User: An antibody that lands on a mostly helical face must cope with mixed chemistry: greasy methionine and proline patches, glutamines that want hydrogen-bond partners, and charges of both signs close together. The target here is the stress-response A/B barrel domain-containing protein from Erysipelotrichaceae, and the binder is an antibody Fv.
Target sequence: MIRHVVMWKLKEGVKVESIFPAFKQYLEETAMQMPGVKIDQLSAYPLTTSNMDMILVSTFSDEKQLANYQNHPTHQQATALLKGNVETRSCMDYEINIR
Starting antibody, heavy and light chains: VH: QVQLQQPGADLVRPGVSVKLSCKASGYTFTDYVLNWVKQRPGQGLEWIGMIKTDSGETRLSQKFKDKATLTVDKSSSTAYMQLSSPTSEDSAVYYCARTEFGQPGFDYWGQGTLVTVSA VL: DIVLTQSPASLTVSLGQRATISCRASKSSSLPRINYVEWYQQKPGQPPKLLIYRTSTLDSGIPARFSGSGSRTDFTLTINPVEADDVATYYCQQYQNMKYTFGGGTKLEIK

Co-folded model of the target and the binder:
């Protein structure tokens, strides 16, 4: 199985609350339509000790399903909300044991 | 060729739970979400719920959350819907339908099972 | 919950005319998102058939005389020109918040 972790820092002046609710809806709707795709955590509004604004933790049955999810039209609508609004995106994909 | 096979009819007594089947063929069962849809005679379509065929995760409409239970058997490529405590209001055709890959929309449908709850 | 209201409930047209079927969602989200509908055709004794997905994209094998349009809460299915094979009931559908909703249906008849 593949774990996909992404964190975003939004540009100065961008309000997380103007983006995150719709972003979350798109991602959850996409995942629910795709077997082998699970959102483990999708959160915003970080504590003051954070240097990032939003986090996604997700699990995929394999790399093919990760690619299919990212290419899904509804997922692309979610990423379109981020266009021009993201300062930094950090991502780590790694294999995990099946339990 | 993609097929969703459903029994044509089931006669049910009030209060006796019934389990409807939907057997998939012609595609990889665990790659698609399956949906259940109710249609009363001469009436419109009602979405009951959907199930992720790999994990068994479900979403139900609020109206059906205490009426319908969705399950799958991956080894037989078969989805099931159980109707609890049937009444005359549950007399309908029940369809299973596959979500199209890459967007919302049901691209293949079963022929439907006519459930008749005797009064 | 979203309610999809179709109008008219029934429609009678002559062969070769334009038929227009409306689908309205009861509530537009205040969120900055794009909402879509799907359209289905159902003939008596048959399961529904997908015509249009994502508001305006024809499914494979669907004739170009079917078209869809709309945005936000107001969506339209257009059949132009209407042919005898188009006698059916038409349903709109929407997916939101991991749930589907169908419209009440519109019966199309030819005079």
């Amino acid at each position: 199985m593949i774990r996909h972790v992404v964190m975003w820092k939004l540009k100065e002046g961008v309000k997380v609350e103007s983006i995150f609710p719709a972003f979350k809806q798109y991602l959850e709707e996409t995942a629910m339509q795709m077997p082998g795709v699970k959102i483990d955590q999708l959160s915003a509004y970080p504590l003051t000790t954070s240097n990032m604004d939003m986090i996604l933790v997700s699990t995929f049955s394999d790399e093919k399903q990760l690619a299919n999810y990212q290419n899904h039209p509804t997922h692309q609508q979610a990423t379109a909300l981020l266009k021009g609004n993201v300062e930094t995106r950090s991502c780590m994909d790694y294999e995990i044991n099946i339990r | 060729q993609v097929q969703l096979q459903q029994p044509g009819a089931d006669l049910v007594r009030p209060g006796v739970s019934v389990k409807l089947s939907c057997k998939a063929s012609g595609y990889t069962f665990t790659d698609y979400v399956l949906n259940w849809v109710k249609q009363r005679p001469g009436q419109g379509l009602e979405w009951i719920g959907m199930i992720k065929t790999d994990s068994g995760e479900t979403r139900l409409s609020q109206k059906f959350k205490d009426k319908a239970t969705l399950t799958v058997d991956k080894s037989s490529s078969t989805a099931y819907m159980q109707l609890s405590s049937p009444t005359s209001e549950d007399s309908a055709v029940y369809y299973c339908a596959r979500t199209e890959f890459g967007q919302p929309g049901f691209d293949y449908w079963g022929q439907g099972t006519l459930v008749t709850v005797s009064a | 919950d979203i309610v999809l209201t179709q109008s008219p409930a029934s429609l009678t047209v002559s062969l070769g005319q334009r038929a227009t079927i409306s689908c309205r969602a009861s509530k537009s989200s205040s969120l900055p998102r794009i909402n879509y509908v799907e359209w289905y055709q159902q003939k008596p004794g048959q399961p529904p058939k997908l015509l249009i997905y994502r508001t305006s994209t024809l499914d494979s094998g669907i004739p170009a005389r079917f078209s869809g349009s709309g945005s936000r809460t107001d969506f339209t299915l257009t059949i132009n020109p209407v042919e005898a094979d188009d006698v059916a009931t038409y349903y709109c559908q929407q997916y939101q918040n991991m749930k589907y909703t169908f419209g009440g249906g519109t019966k199309l008849e030819i005079k």
Residues are numbered sequentially along each chain, with H: and L: marking the antibody's chains. How far can the results be trusted?

Model: Both the structures and the outcomes are computed predictions; no experiment has tested them.

User: Take the variant H:p.Tyr32Ser/L:p.Leu31Thr. What do the old residues do?

Model: H:Tyr32, in CDR-H1, only grazes target Pro35. L:Leu31, in CDR-L1, lies against target Pro21, Ala22 and Gln25. Predicted binding is weaker with the pair, so the starting design remains the running best. Neither new side chain keeps a steady contact. H:Phe101 shifts onto target Gln33, Met34 and Pro35, while H:Val33 and H:Asp54 lose contacts there. Probably the small polar residues give up nonpolar contact, though the pair doesn't show which one matters more.

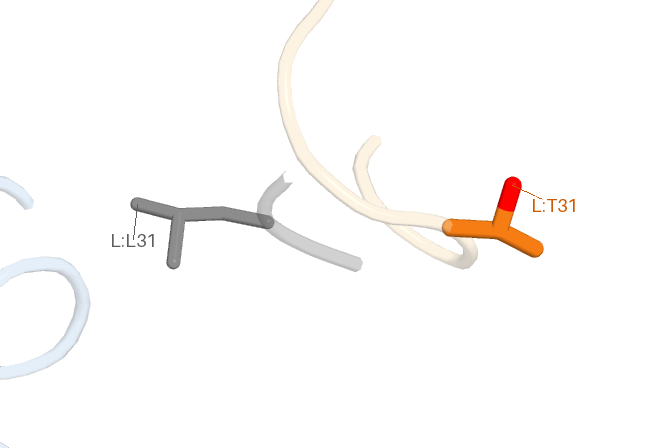
Close-up of L:p.Leu31Thr, with the old side chain gray and the new one orange; target residues would be blue, but none is close enough to be drawn. Each close-up shows one of several predicted models, with close polar atoms joined by dashes; the text counts only contacts that most of the models share.

User: Next, tryptophan at two heavy-chain positions: H:p.Tyr32Trp/H:p.Lys52Trp. What is at stake?

Model: H:Tyr32 has little to lose, but H:Lys52, in CDR-H2, hydrogen-bonds through its side chain to the backbone of target Ala31, Met34 and Val37, and also rests on target Met32. The variant is predicted to be severely damaging and is not carried forward. The model can't place it reliably, so there are no new contacts to read. Tryptophan can't replace lysine's charge, which may contribute, but two edits arrive together.

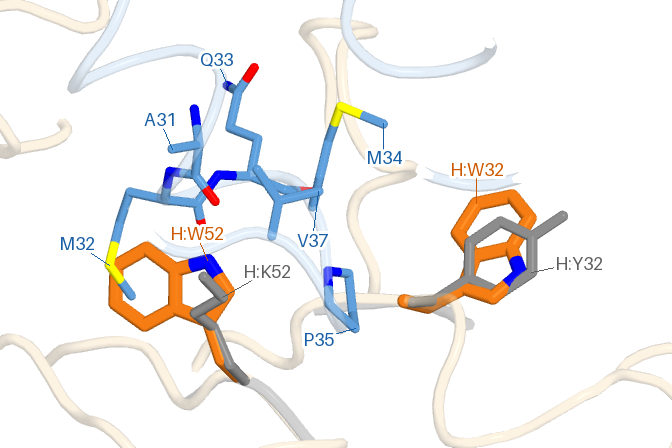
Close-up of H:p.Lys52Trp and H:p.Tyr32Trp, with target Ala31, Met32, Gln33, Met34, Pro35 and Val37.

User: What about two phenylalanines in CDR-L3, L:p.Tyr95Phe/L:p.Met98Phe?

Model: L:Tyr95 hydrogen-bonds to the backbone of target Glu29 and packs against Glu29 and Gln33. L:Met98 covers target Glu28, Glu29 and Met32. The modelled interaction gets stronger, and this variant becomes the running best. L:Phe95 keeps its packing without the hydrogen bond, and L:Phe98 adds target Gln25 to its contacts. Elsewhere, H:Gly102 and L:Arg33 each lose a hydrogen bond. Broader aromatic contact may outweigh those losses; the gain belongs to the pair.

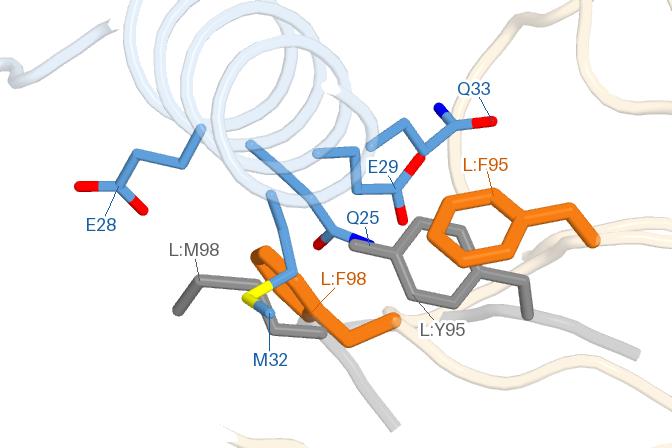
Close-up of L:p.Met98Phe and L:p.Tyr95Phe, with target Gln25, Glu28, Glu29, Met32 and Gln33.

User: Does H:Lys52 tolerate a plain greasy side chain, as in H:p.Lys52Leu?

Model: The lysine's job is unchanged: side-chain hydrogen bonds to three target backbone positions, plus contact with Met32. On its own, this substitution is predicted to be severely damaging, and the running best stands. Again the pose is too uncertain to yield contacts. Leucine can pack on a methionine but can't form hydrogen bonds through its side chain, a likely reason for the drop.

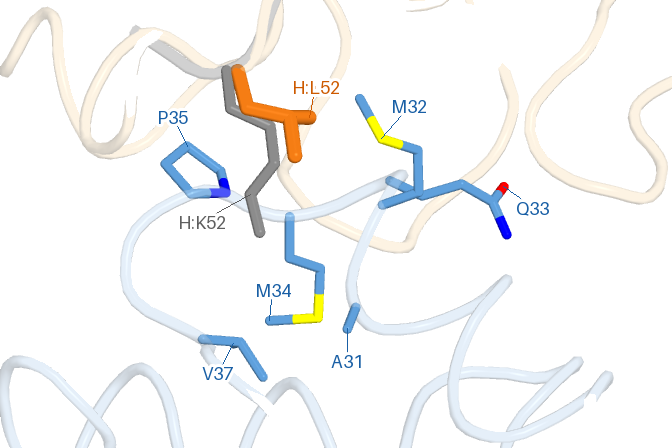
Close-up of H:p.Lys52Leu, with target Ala31, Met32, Gln33, Met34, Pro35 and Val37.

User: And L:p.Tyr36Leu, in CDR-L1?

Model: In the running best, L:Tyr36 packs against target Pro73. The substitution is predicted to be tolerated, with essentially no change, so it isn't adopted. L:Leu36 still covers Pro73, as one nonpolar side chain can often do for another. Nearby, L:Leu31 and L:Pro32 lose some contacts without a visible penalty.

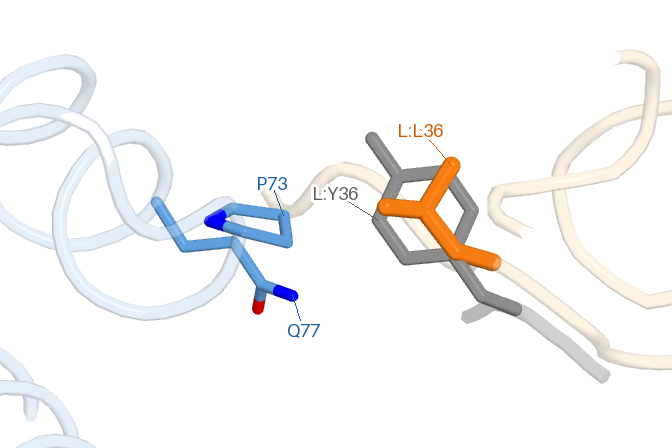
Close-up of L:p.Tyr36Leu, with target Pro73 and Gln77.

User: Now H:p.Arg59Gly/L:p.Phe95Leu. What do those two contribute?

Model: H:Arg59, in CDR-H2, lies along target Met32; L:Phe95 packs on target Glu29 and Gln33. Predicted binding is far weaker, and the running best is kept. H:Gly59 hardly reaches Met32, L:Leu95 holds only Gln33, and L:Phe98 loses Met32. Less side-chain surface over this patch is a plausible cause, though the two edits can't be separated.

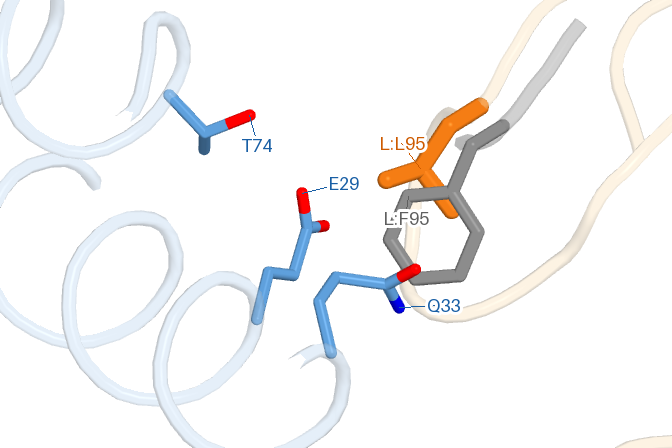
Close-up of L:p.Phe95Leu, with target Glu29, Gln33 and Thr74.

User: How about H:p.Asp54Glu/L:p.Arg54Tyr, one edit in each CDR2?

Model: H:Asp54 packs on target Pro35 and hydrogen-bonds to the backbone of Gly36. L:Arg54 packs on target Pro73 and hydrogen-bonds to Gln76. The modelled interaction gets weaker, so the pair is left out. H:Glu54 loses the Gly36 bond and only skims Pro35, while L:Tyr54 keeps Pro73 but not Gln76. Glutamate has the same charge as aspartate but is longer, which may spoil the fit; this variant alone can't say which edit costs more.

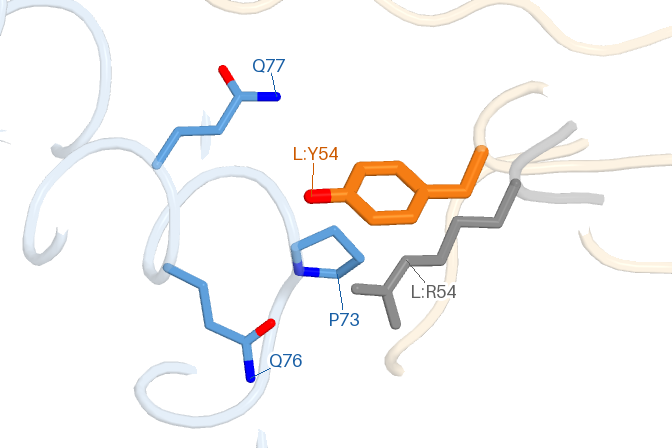
Close-up of L:p.Arg54Tyr, with target Pro73, Gln76 and Gln77.

User: Then consider L:p.Arg54Tyr by itself.

Model: The arginine has the same two contacts, Pro73 and Gln76. Alone, the substitution is predicted to be tolerated, about level with the running best, which doesn't change. L:Tyr54 again packs on Pro73 and gives up the Gln76 hydrogen bond. Proline contact seems to be enough here, and the comparison points to H:p.Asp54Glu as the likelier burden in the previous pair.

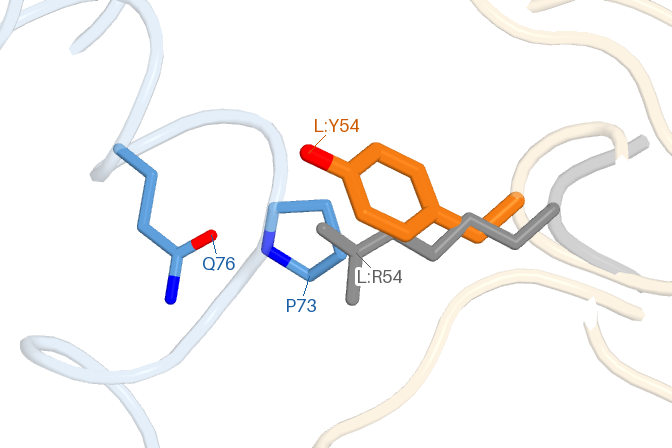
Close-up of L:p.Arg54Tyr, with target Pro73 and Gln76.

User: What does L:p.Pro32Val do in CDR-L1?

Model: L:Pro32 packs on target Ala22 and Leu81, and its backbone hydrogen-bonds to Tyr26. Predicted binding is weaker with valine, and the running best stays. L:Val32 has no steady target contact, and L:Leu31 loses Ala22, Gln25 and Tyr26, although L:Asn35 gains Gln77. Valine is nonpolar too, so greasiness alone doesn't explain the loss; proline's rigidity may help hold the loop.

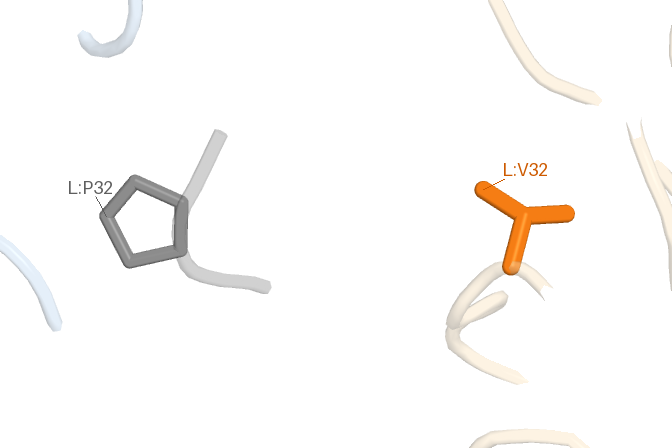
Close-up of L:p.Pro32Val, with no target residue close enough to be drawn.

User: Suppose CDR-L3 takes charges instead: L:p.Phe95Arg/L:p.Phe98Glu.

Model: L:Phe95 packs on target Glu29 and Gln33, and L:Phe98 on Gln25, Glu28, Glu29 and Met32. The variant is predicted to be severely damaging and is dropped. No trustworthy pose remains to show new contacts. A glutamate facing Glu28 and Glu29 would probably be repelled, but the arginine changes at the same time, so blame can't be assigned.

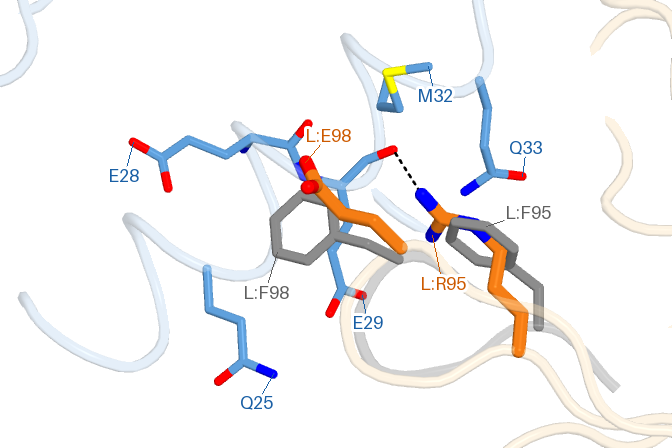
Close-up of L:p.Phe98Glu and L:p.Phe95Arg, with target Gln25, Glu28, Glu29, Met32 and Gln33.

User: And H:p.Phe101His/L:p.Phe95Ala?

Model: H:Phe101, in CDR-H3, packs on target Lys64 and Asn68; L:Phe95 still covers Glu29 and Gln33. Predicted binding is far weaker, so the running best is unchanged. The variant's placement is unreliable, leaving no contacts to interpret. Alanine removes most of the bulk at L:95, which may matter, but the histidine could also contribute.

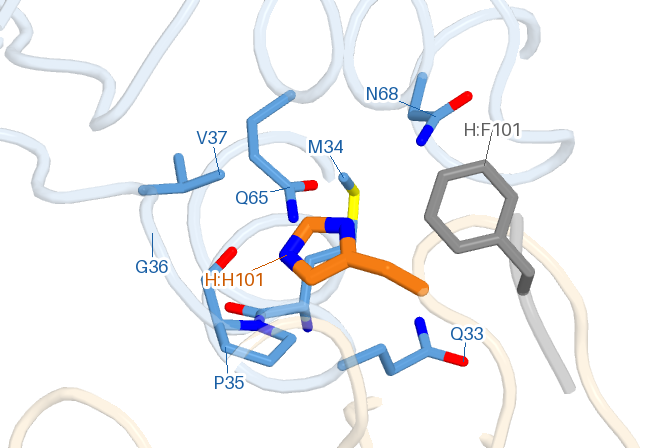
Close-up of H:p.Phe101His, with target Gln33, Met34, Pro35, Gly36, Val37, Gln65 and Asn68.

User: What if H:Phe101 alone changes, as H:p.Phe101Leu?

Model: The phenylalanine's partners are again target Lys64 and Asn68. The substitution is predicted to be tolerated, with no real difference, and isn't carried forward. H:Leu101 makes only light contact with Lys64, Gln65 and Asn68. The aromatic ring therefore seems dispensable here, perhaps because its neighbours are polar or charged.

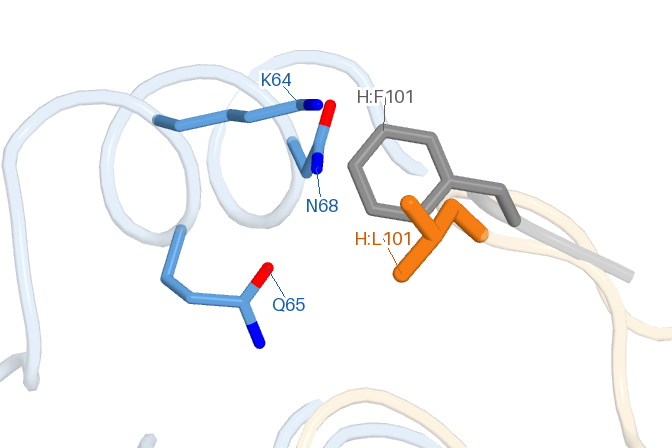
Close-up of H:p.Phe101Leu, with target Lys64, Gln65 and Asn68.

User: Try an acid there, with a second edit in CDR-L1: H:p.Phe101Asp/L:p.Arg33Val.

Model: H:Phe101 packs on target Lys64 and Asn68. L:Arg33 forms a salt bridge with Glu29, packs on Tyr26 and hydrogen-bonds to Tyr26 through its backbone. The pair is predicted to be advantageous and becomes the running best. H:Asp101 gains a salt bridge with Lys64 and a hydrogen bond to Asn68, whereas L:Val33 has no steady contact. Opposite charges meeting at Lys64 may account for the gain, but the edits aren't tested separately.

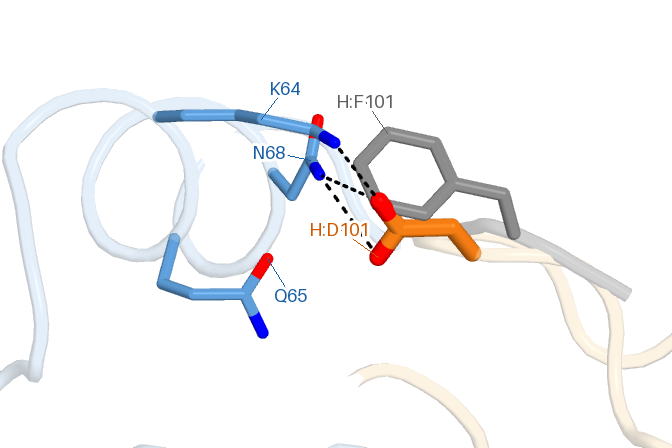
Close-up of H:p.Phe101Asp, with target Lys64, Gln65 and Asn68.

User: Next is L:p.Gln96Arg, in CDR-L3.

Model: L:Gln96 merely brushes target Tyr26 and Glu29. Predicted binding is stronger with this single substitution, which gives a new running best. L:Arg96 packs on both residues, forms a salt bridge with Glu29 and hydrogen-bonds to Gln77; L:Phe98 loses Gln25. A positive side chain beside an acidic one is the likely benefit.

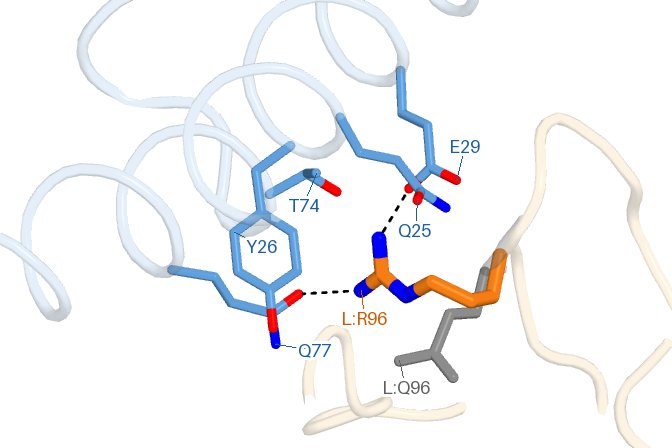
Close-up of L:p.Gln96Arg, with target Gln25, Tyr26, Glu29, Thr74 and Gln77.

User: Does L:p.Ser30Pro matter, given that it is also in CDR-L1?

Model: L:Ser30 has no steady target contact. The substitution is predicted to be neutral, and the running best remains. L:Pro30 doesn't touch the target either, which fits the lack of effect.

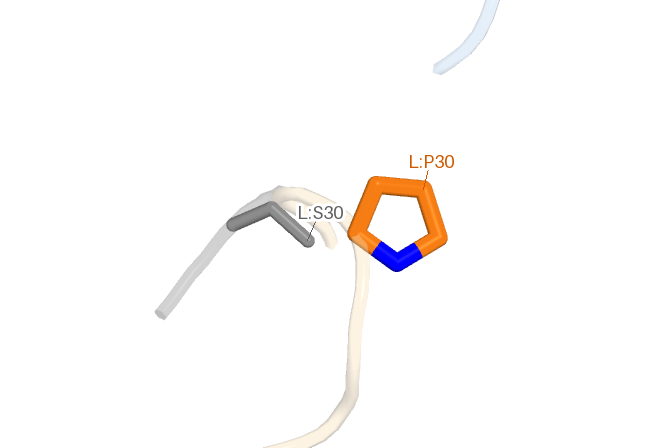
Close-up of L:p.Ser30Pro, with no target residue close enough to be drawn.

User: L:p.Tyr36Leu could be revisited in this newer background. What does the tyrosine do now?

Model: It packs on target Pro73 and hydrogen-bonds to Thr74. The swap is once more predicted to be tolerated, at about the same level, and isn't adopted. L:Leu36 keeps Pro73 but loses Thr74. L:Ile34 gains a backbone hydrogen bond to Gln77, which may help offset that loss.

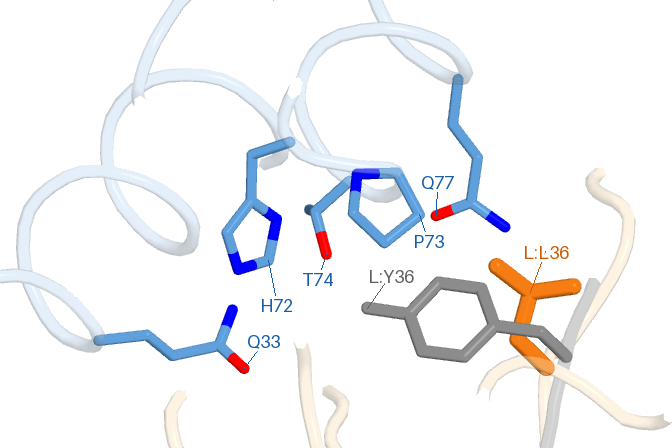
Close-up of L:p.Tyr36Leu, with target Gln33, His72, Pro73, Thr74 and Gln77.

User: And the same change joined by one in CDR-H3, H:p.Pro104Leu/L:p.Tyr36Leu?

Model: H:Pro104 packs on target Pro73, beside L:Tyr36 with its Pro73 and Thr74 contacts. The modelled interaction is essentially unchanged, so the running best holds. H:Leu104 moves to Gln33 and His72, while L:Leu36 covers Pro73 and Gln77. One set of nonpolar contacts appears to replace another.

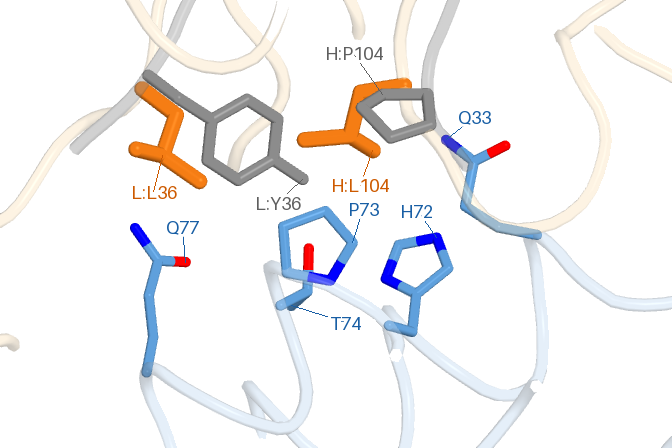
Close-up of L:p.Tyr36Leu and H:p.Pro104Leu, with target Gln33, His72, Pro73, Thr74 and Gln77.

User: Which design comes out on top overall?

Model: The one reached with L:p.Gln96Arg. It also carries L:p.Tyr95Phe, L:p.Met98Phe, H:p.Phe101Asp and L:p.Arg33Val, and its predicted binding is far stronger than the starting design's.
Best design, heavy and light chains: VH: QVQLQQPGADLVRPGVSVKLSCKASGYTFTDYVLNWVKQRPGQGLEWIGMIKTDSGETRLSQKFKDKATLTVDKSSSTAYMQLSSPTSEDSAVYYCARTEDGQPGFDYWGQGTLVTVSA VL: DIVLTQSPASLTVSLGQRATISCRASKSSSLPVINYVEWYQQKPGQPPKLLIYRTSTLDSGIPARFSGSGSRTDFTLTINPVEADDVATYYCQQFRNFKYTFGGGTKLEIK

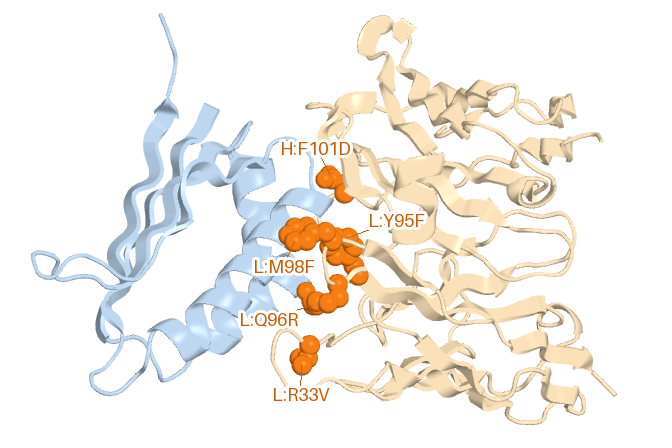
The whole final complex, with the target pale blue, the binder pale orange, and the side chains that differ from the start shown as orange spheres.

User: So what does this target want from a binder?

Model: The predictions favor keeping lysine at H:52, where it reaches the backbone of target Ala31, Met34 and Val37; leucine alone is enough to ruin the modelled interaction. They also favor broad aromatic side chains at L:95 and L:98, over Glu29, Gln33 and Met32. Smaller or charged replacements there coincide with large losses, though always alongside another edit.

Charge should be matched to its neighbour. Arginine at L:96 suits Glu29, the clearest single gain. Aspartate at H:101 looks well placed for Lys64, but its benefit is shared with L:p.Arg33Val, and leucine is tolerated there too. An acid at L:98, close to Glu28 and Glu29, is best avoided.

Proline at L:32 is worth keeping, and so, probably, is aspartate at H:54, near Pro35 and Gly36. Around Pro73 there is more freedom: L:36 accepts tyrosine or leucine, and L:54 accepts arginine or tyrosine. L:30, which has no steady target contact, offers little to gain from serine or proline.